# A nanobody interface with an XRE-family regulator from Ancylobacter

## The starting complex

The starting design is a nanobody (VHH) of 116 residues, modelled against a putative XRE-family transcriptional regulator from Ancylobacter, or possibly one domain of it. Every structure and outcome here is a computational prediction, and no binding has been measured.

Target sequence: MPIPGFLCQAARTLLNVSQAWLWHQAAVSKKTINDFENGFLEPSDEIIGRIRRALEAGGAQFVFGEDVLGVVVYRSNEEESLSSRSAKRRTR

Starting nanobody: EVQLQASGGGLVQAGGSLRLSCAASRSIISKYAMGWYRQAPGKQRELVASITSDGSTDYPDSVKGRFAISRDNAENTVYLQMNSLKPEDTAVYYCNTYRSPHEEFWGQGTQVTVSS

The predicted pose of the binder on its target:
Amino acid sequence: MPIPGFLCQAARTLLNVSQAWLWHQAAVSKKTINDFENGFLEPSDEIIGRIRRALEAGGAQFVFGEDVLGVVVYRSNEEESLSSRSAKRRTR
Amino acid sequence: EVQLQASGGGLVQAGGSLRLSCAASRSIISKYAMGWYRQAPGKQRELVASITSDGSTDYPDSVKGRFAISRDNAENTVYLQMNSLKPEDTAVYYCNTYRSPHEEFWGQGTQVTVSS
């Protein structure tokens, strides 16, 4: 399910992460991410999928409804101090 | 705590090859995207390879076709194969990962020196 570039930008803002972070996480170049976000380029569905998965693993959740298009973020999970848990980890 | 250890650097002639290793202290390589950076004296640190948990890779144009990142989940290690090395590849090379958007881990660097 492809997301529009402006939602990619919104997700990054909510997560407080850079395009460089997203480059690392999605294996998509910073130039491609920047062009996608600013509406200069529509990457392939594969590339958009990698971007979406990286953002979701970082805590973003995209919302698609008939009249709704948006993104929310989960609160930061501070359970990295726990050794083996946690049933509530947001990745995987 | 996650610890990353980069190794395998050294002195090599232009045109030569090296393979760098980044060993992780925990079984994290299969779960998170991993990256290799380099930093030459007086320059900013730059990404030279990334690999996602599902195996997708990317490289900047300056190294594309010459560098290859790979992962061995059983050994908890990420590799950077560097071929056709040029003097401009001379730098300290680092590996990194993020456990979450604000929880980053960097390895110690390993020096790569390419003589002309």
């Amino acid at each position: 399910m492809p997301i529009p570039g402006f939602l990619c930008q919104a997700a990054r803002t909510l997560l407080n992460v850079s395009q460089a972070w997203l480059w690392h996480q999605a294996a998509v170049s910073k130039k491609t991410i920047n062009d996608f976000e600013n509406g200069f380029l529509e990457p392939s569905d594969e590339i958009i999928g990698r971007i979406r998965r990286a953002l979701e693993a970082g805590g973003a959740q995209f919302v698609f409804g008939e009249d709704v298009l948006g993104v929310v973020v989960y609160r930061s999970n501070e359970e990295e101090s726990l050794s083996s848990r946690s049933a509530k980890r947001r990745t995987r | 705590e996650v610890q990353l250890q980069a190794s395998g650097g050294g002195l090599v002639q232009a045109g030569g090859s090296l393979r760098l290793s980044c060993a992780a202290s925990r079984s994290i390589i299969s779960k998170y995207a991993m990256g290799w950076y380099r930093q030459a004296p007086g320059k900013q640190r730059e990404l030279v390879a990334s690999i996602t948990s599902d195996g997708s890779t990317d490289y900047p144009d300056s190294v594309k076709g010459r560098f290859a990142i790979s992962r061995d989940n059983a050994e908890n290690t990420v590799y950077l194969q560097m071929n056709s090395l040029k003097p401009e590849d001379t730098a300290v090379y680092y590996c990194n990962t993020y456990r979450s958007p604000h929880e980053e881990f960097w390895g110690q660097g390993t020096q790569v020196t390419v003589s002309s």

Numbering is sequential along each chain and follows no antibody scheme.

The nanobody sits across the target helix bearing Trp21, Trp23, His24, Gln25 and Ala26. Its Ala33, Tyr37, Ser50 and Tyr98 surround target His24, and its Leu47 rests on target Trp23. On one side, CDR2 reaches the target's Ala27 and Ser29 and forms a salt bridge from Asp54 to target Arg53. On the other, CDR3 lies against the target's Leu15, Val17 and Trp21. Each mutant is made from the best design so far, the current lead, and compared with it.

## The CDR3 tip and the edge of CDR2

The P101Q mutant scores below the starting design. Pro101 in CDR3 packs against the target's Val17, Trp21 and Gly58, whereas the mutant cannot be placed reliably. Proline offers a compact nonpolar ring and restrains the loop, and a flexible, polar glutamine probably does neither job.

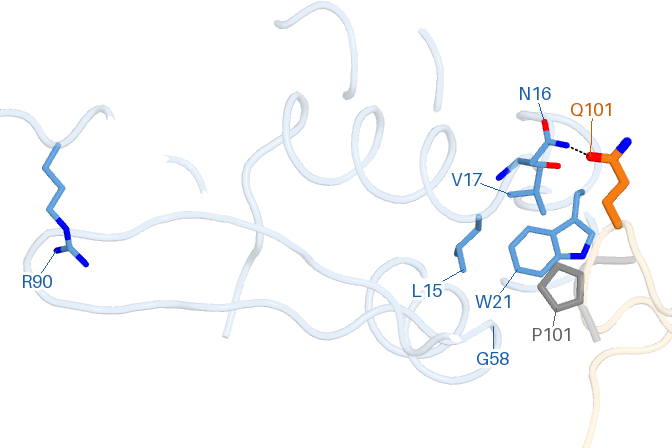
P101Q near target Val17, Trp21 and Gly58, with the old side chain gray, the new one orange and target residues blue. The close-ups each come from a single predicted structure, whose polar contacts are dashed; the text counts only contacts that most of the models share.

With H102R at the next position, predicted affinity falls. His102 hydrogen-bonds to the backbone of target Leu15 and lies against target Asn16. Arginine can also donate hydrogen bonds, but its length may not suit this spacing, although the model is too uncertain to show its contacts.

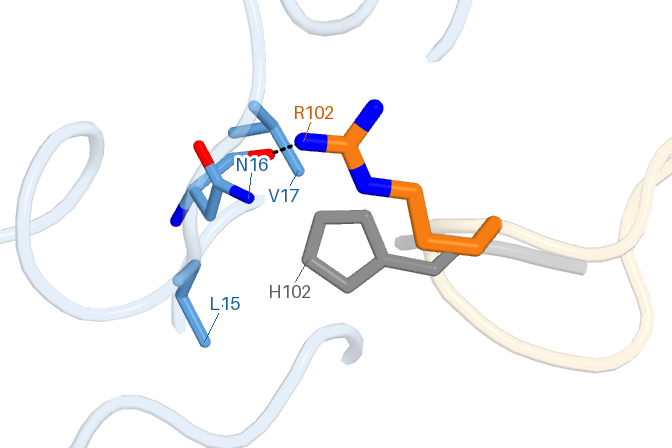
H102R beside target Leu15, Asn16 and Val17.

S56W, in CDR2, comes out ahead in the prediction. Serine touches only target Arg50, while tryptophan packs on both Arg50 and Glu46. The broad indole ring plausibly covers the aliphatic stems of these charged helix residues. This mutant becomes the current lead.

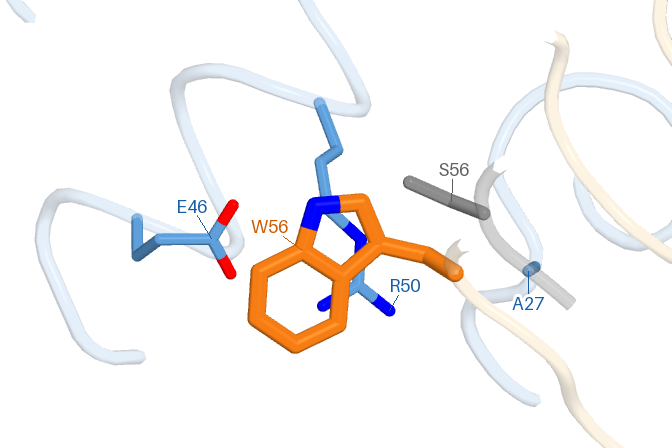
S56W with target Ala27, Glu46 and Arg50.

## Around the target's Trp21 and His24

Y98F leaves predicted affinity about level. In CDR3, Tyr98 packs on the target's Trp21, His24 and Gln25, and phenylalanine keeps the first two. The ring therefore seems to matter more than the hydroxyl. The lead retains tyrosine.

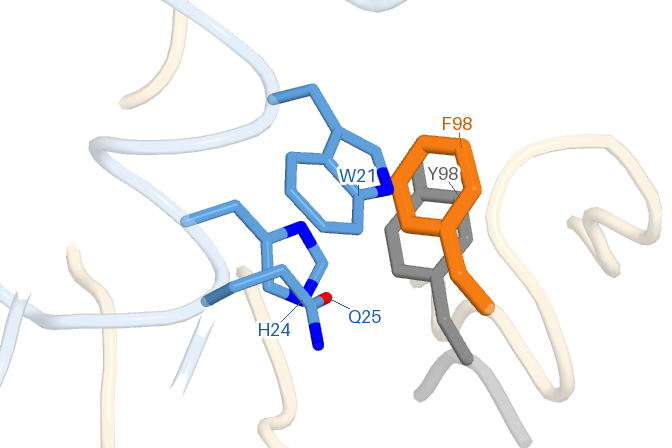
Y98F against target Trp21, His24 and Gln25.

Together, G35R and P101M are predicted to destabilize the complex severely, and no dependable binding mode emerges. Gly35 in CDR1 only grazes target His24, but arginine may find no room so near the center of the interface. Methionine meanwhile removes the proline ring from target Val17 and Trp21. Either mutation, or both, could be responsible.

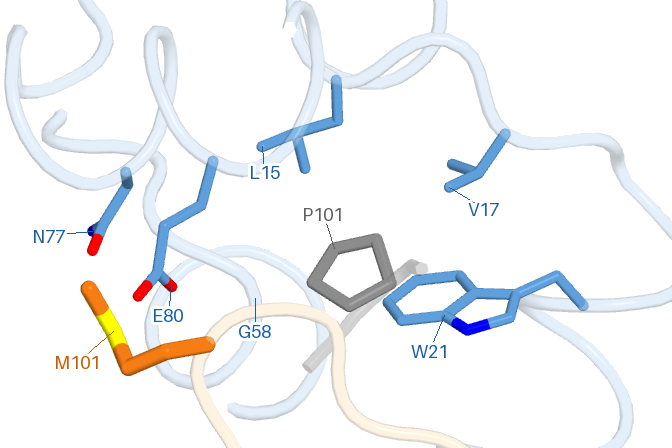
P101M, overlaid on the earlier design's pose, near target Val17, Trp21 and Gly58.

The double mutant D54E and Y98D scores far below the lead, and its placement is uncertain. In this lead, Asp54 of CDR2 makes only marginal contact with target Arg53, and glutamate keeps the charge while extending it. Y98D puts a small carboxylate where a ring packed on target Trp21 and His24. That is chemically the harsher change, but the pair does not separate their effects.

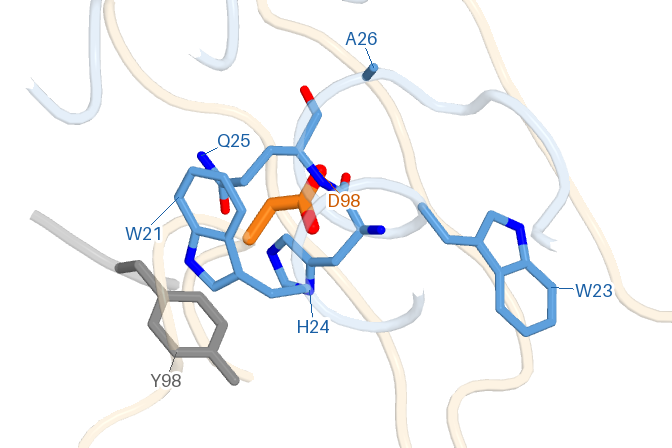
Y98D, overlaid on the earlier design's pose, with target Trp21, His24 and Gln25.

## CDR2, from the target's His24 to Arg53

Predicted affinity falls with T52V. Thr52 packs on target Ala26, and the similarly shaped valine touches Ala27 as well, so the contacts do not explain the decline. The threonine hydroxyl may help organize CDR2 or keep this spot favorably hydrated.

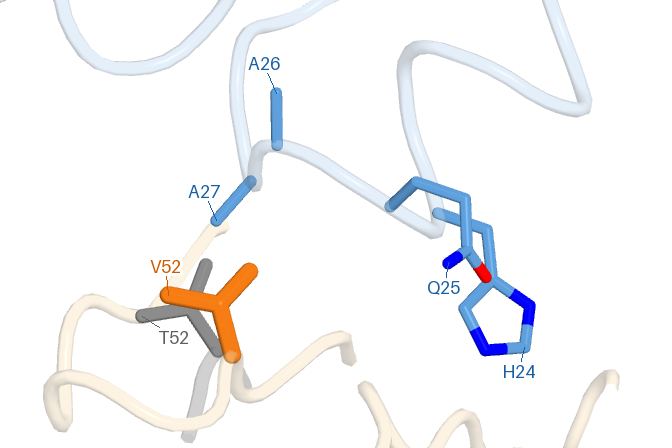
T52V beside target Ala26 and Ala27.

D54Y comes out far behind in the prediction, with no trustworthy pose. The loss is surprising given how lightly Asp54 touches target Arg53. Its negative charge may still complement the target's nearby arginines, or the CDR2 turn may need a small polar residue.

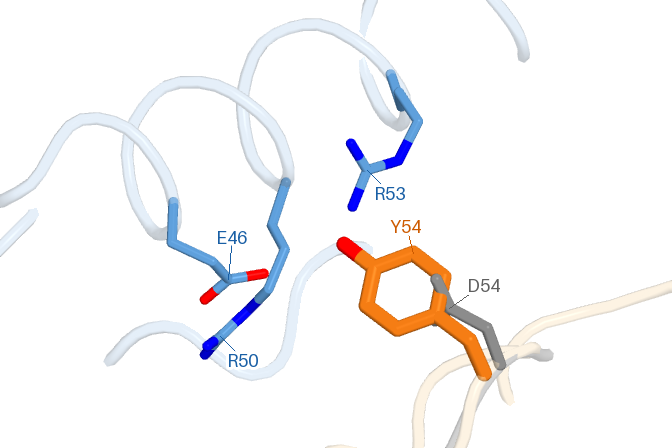
D54Y, overlaid on the earlier design's pose, near target Glu46, Arg50 and Arg53.

S50T is predicted to stabilize the complex. Ser50 simply packs on target His24. Threonine keeps that contact, hydrogen-bonds to the His24 backbone and also reaches target Ala27. The added methyl group probably fills a small gap and helps orient the hydroxyl. The current lead now carries S50T and S56W.

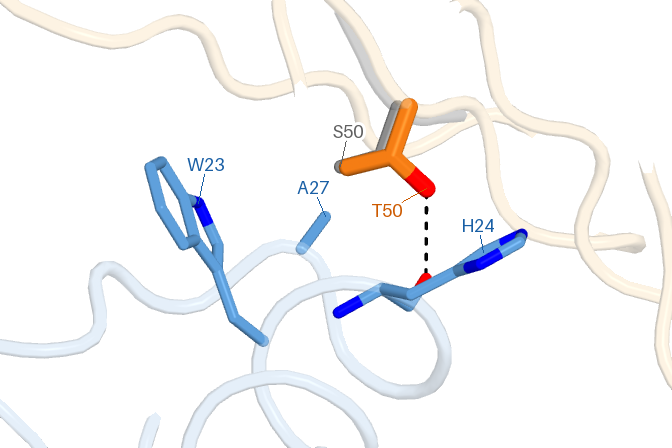
S50T with target Trp23, His24 and Ala27.

When T50L is combined with P101M, predicted affinity falls steeply and the binding mode is unresolved. Leucine is bulkier than threonine and cannot make its side-chain hydrogen bond to target His24. Methionine again replaces the proline on target Val17 and Trp21. Since P101M is never tested alone, its share of the loss is unknown.

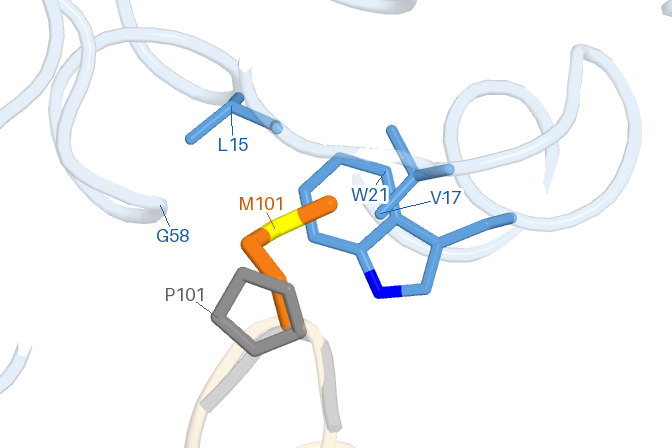
P101M, overlaid on the earlier design's pose, beside target Leu15, Val17, Trp21 and Gly58.

Y98F, repeated on this lead, scores about level with it. Here tyrosine and phenylalanine both pack on target Trp21 and His24, again suggesting that the hydroxyl adds little. Tyr98 stays in the lead.

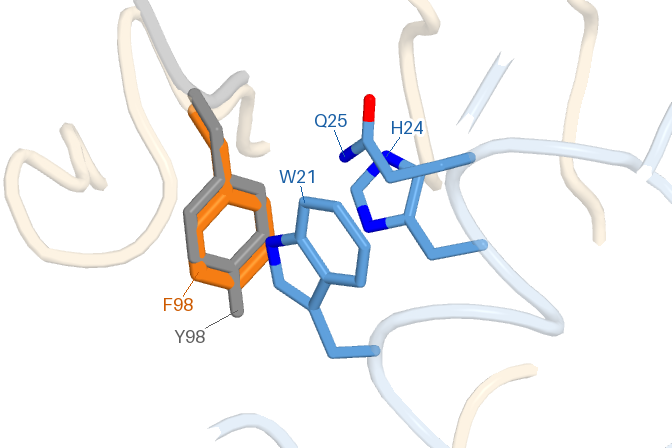
Y98F near target Trp21, His24 and Gln25.

The pair T52G and R99Q lands far behind in the prediction and cannot be positioned with confidence. Glycine removes the side chain that, in this lead, packs on target Ala26 and Ala27, and it may loosen CDR2. Arg99 in CDR3 has no consistent target contact to lose. T52G is thus the likelier cause, though it is not isolated.

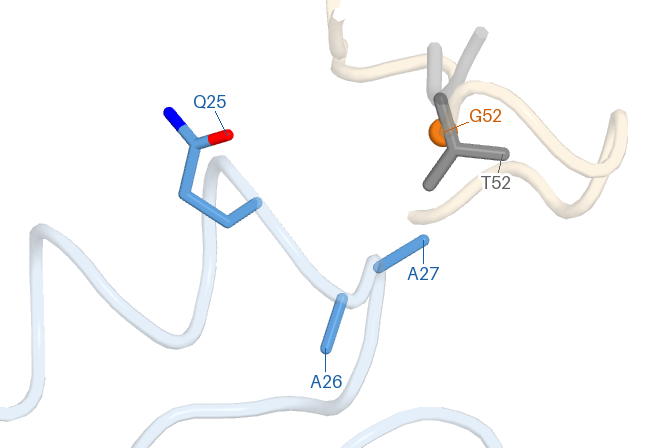
T52G beside target Gln25, Ala26 and Ala27.

D58Y scores far below the lead. Asp58 in CDR2 packs on target Ala27 and hydrogen-bonds to target Trp23 and the Ser29 backbone. Tyrosine packs along the target's Ala27, Val28 and Ser29 but makes neither bond, and the nanobody shifts. Its Tyr32 gains a hydrogen bond to the backbone of target Ala57, and its Ala33 backbone switches its bond from target His24 to Gln25. The nanobody's Ala33 and Thr50 both stop packing on His24. The small carboxylate apparently helps hold the interface in register.

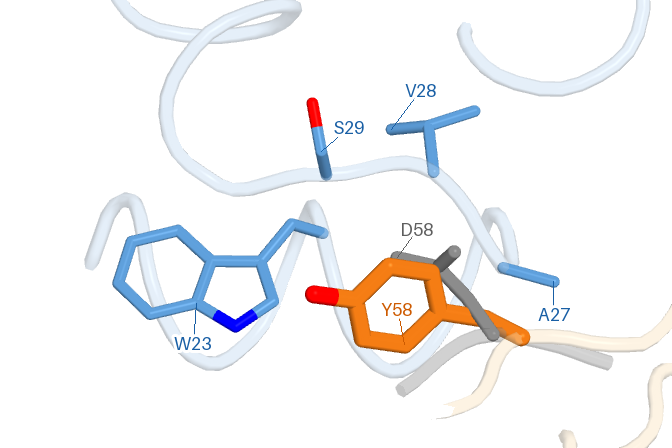
D58Y with target Trp23, Ala27, Val28 and Ser29.

## Positions across the three CDRs

I29V makes no appreciable difference to predicted affinity. Neither isoleucine nor valine at this CDR1 position stays in contact with the target, so the lost carbon is probably irrelevant to the interface. The lead is unchanged.

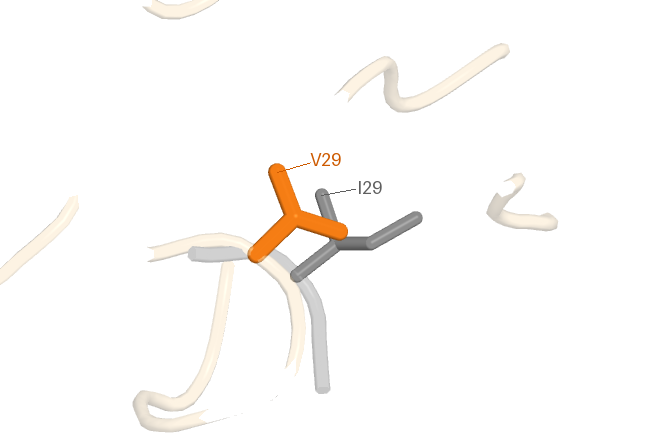
I29V, with no target residue close enough to be drawn.

The R99L mutant is roughly even with the lead in the prediction. Neither side chain engages the target persistently, which suggests that the positive charge at this CDR3 position is dispensable. The mutation is not carried forward.

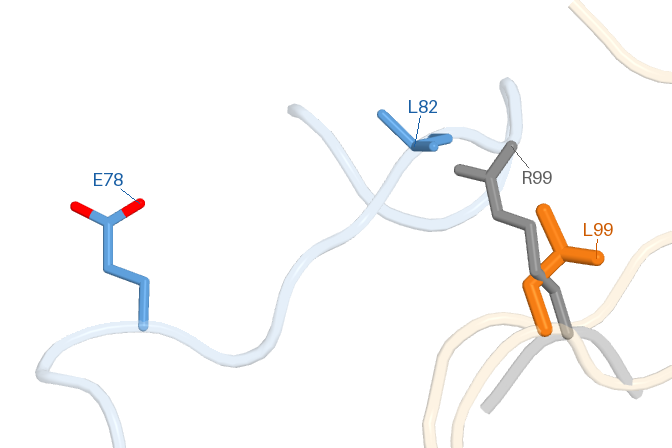
R99L with target Glu78 and Leu82.

With Y59F in CDR2, predicted affinity holds about steady. Both rings at position 59 leave the residue only brushing target Trp23, and the hydroxyl has no evident role in binding. The lead keeps tyrosine.

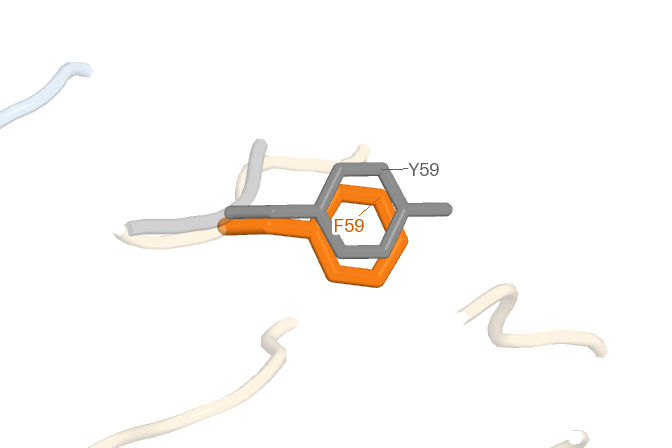
Y59F, with no target residue near enough to be shown.

W56D is predicted to destabilize the complex. Aspartate still packs on target Arg50 and gains a salt bridge to it, but it gives up tryptophan's packing on target Glu46 and brings a like charge close to that residue. Repulsion and lost surface probably outweigh the new ion pair.

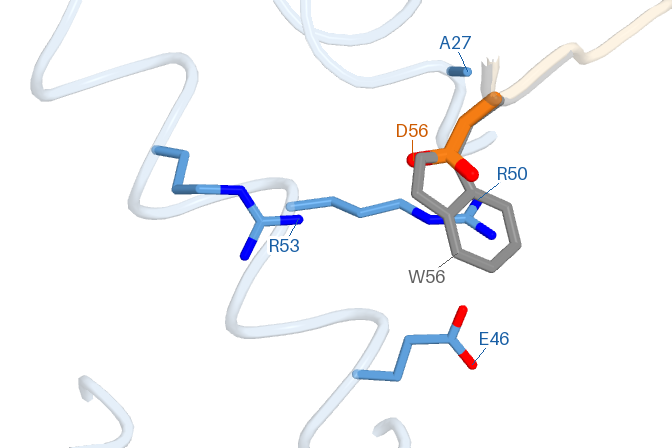
W56D with target Glu46, Arg50 and Arg53.

N96S and Y98F, made together in CDR3, score above the lead. Position 96 only skims target His24 as either asparagine or serine, and the ring at 98 stays on target Trp21 and His24, so the contacts offer no explanation. Because Y98F alone is neutral on this same lead, the gain points to N96S, by itself or in concert with phenylalanine. The smaller serine may ease crowding near His24. Both mutations enter the current lead.

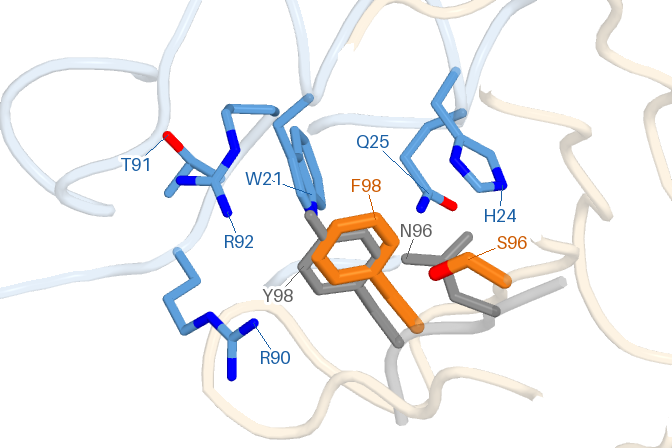
N96S and Y98F near target Trp21, His24 and Gln25.

S53P neither raises nor lowers predicted affinity appreciably. This CDR2 position has no lasting target contact before or after, and the loop seems to tolerate proline's rigidity. The lead keeps serine.

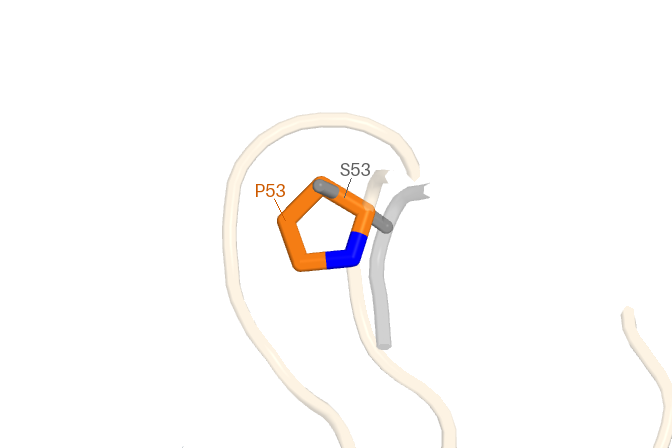
S53P, with no target residue close enough to appear.

## The resulting interface

The best design carries S50T, S56W, N96S and Y98F. It scores far above the starting nanobody, and its interface is predicted with confidence.

Final nanobody: EVQLQASGGGLVQAGGSLRLSCAASRSIISKYAMGWYRQAPGKQRELVATITSDGWTDYPDSVKGRFAISRDNAENTVYLQMNSLKPEDTAVYYCSTFRSPHEEFWGQGTQVTVSS

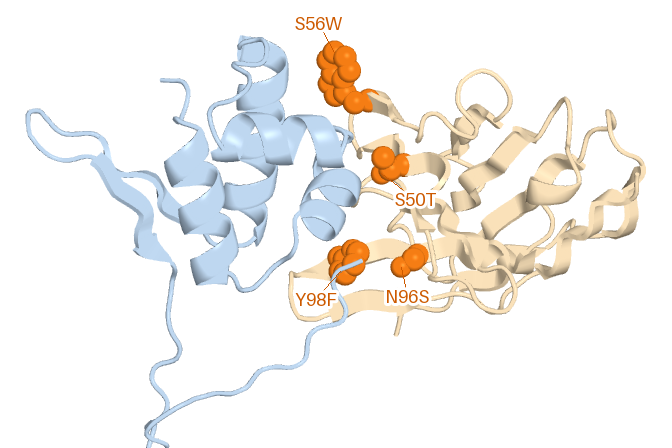
The whole final complex, with the target pale blue, the nanobody pale orange and the side chains that differ from the start as orange spheres.

The predictions favor a binder that closely encloses target His24. The nanobody hydrogen-bonds to it through Tyr37, Thr50 and the backbones of Ala33 and Gly35, and packs on it with Leu47 and Phe98. Position 50 does best with threonine, small and hydroxyl-bearing. Position 98 accepts either phenylalanine or tyrosine against target Trp21, and serine at 96 is favored in combination with the phenylalanine.

Around this center, the models prefer aspartate at binder position 58 to bond with target Trp23 and Ser29, threonine at 52 against target Ala26 and Ala27, and a broad tryptophan at 56 across target Glu46 and Arg50. In CDR3 they favor proline at 101 against target Val17 and Trp21. Asp54 and His102 are also worth retaining, although neither is among the final design's main contacts. Binder positions 29, 53, 59 and 99 tolerate the single substitutions tried.

The predictions argue against tyrosine in place of the aspartates at 54 or 58, a negative charge at 56 beside target Glu46, and longer, flexible side chains at 101 or 102. Bulk at 35 or 50 and charge at 98 are also suspect, though tested only in double mutants. An added contact is not enough in itself: valine at 52, tyrosine at 58 and aspartate at 56 each gain one, yet all come out behind in the prediction.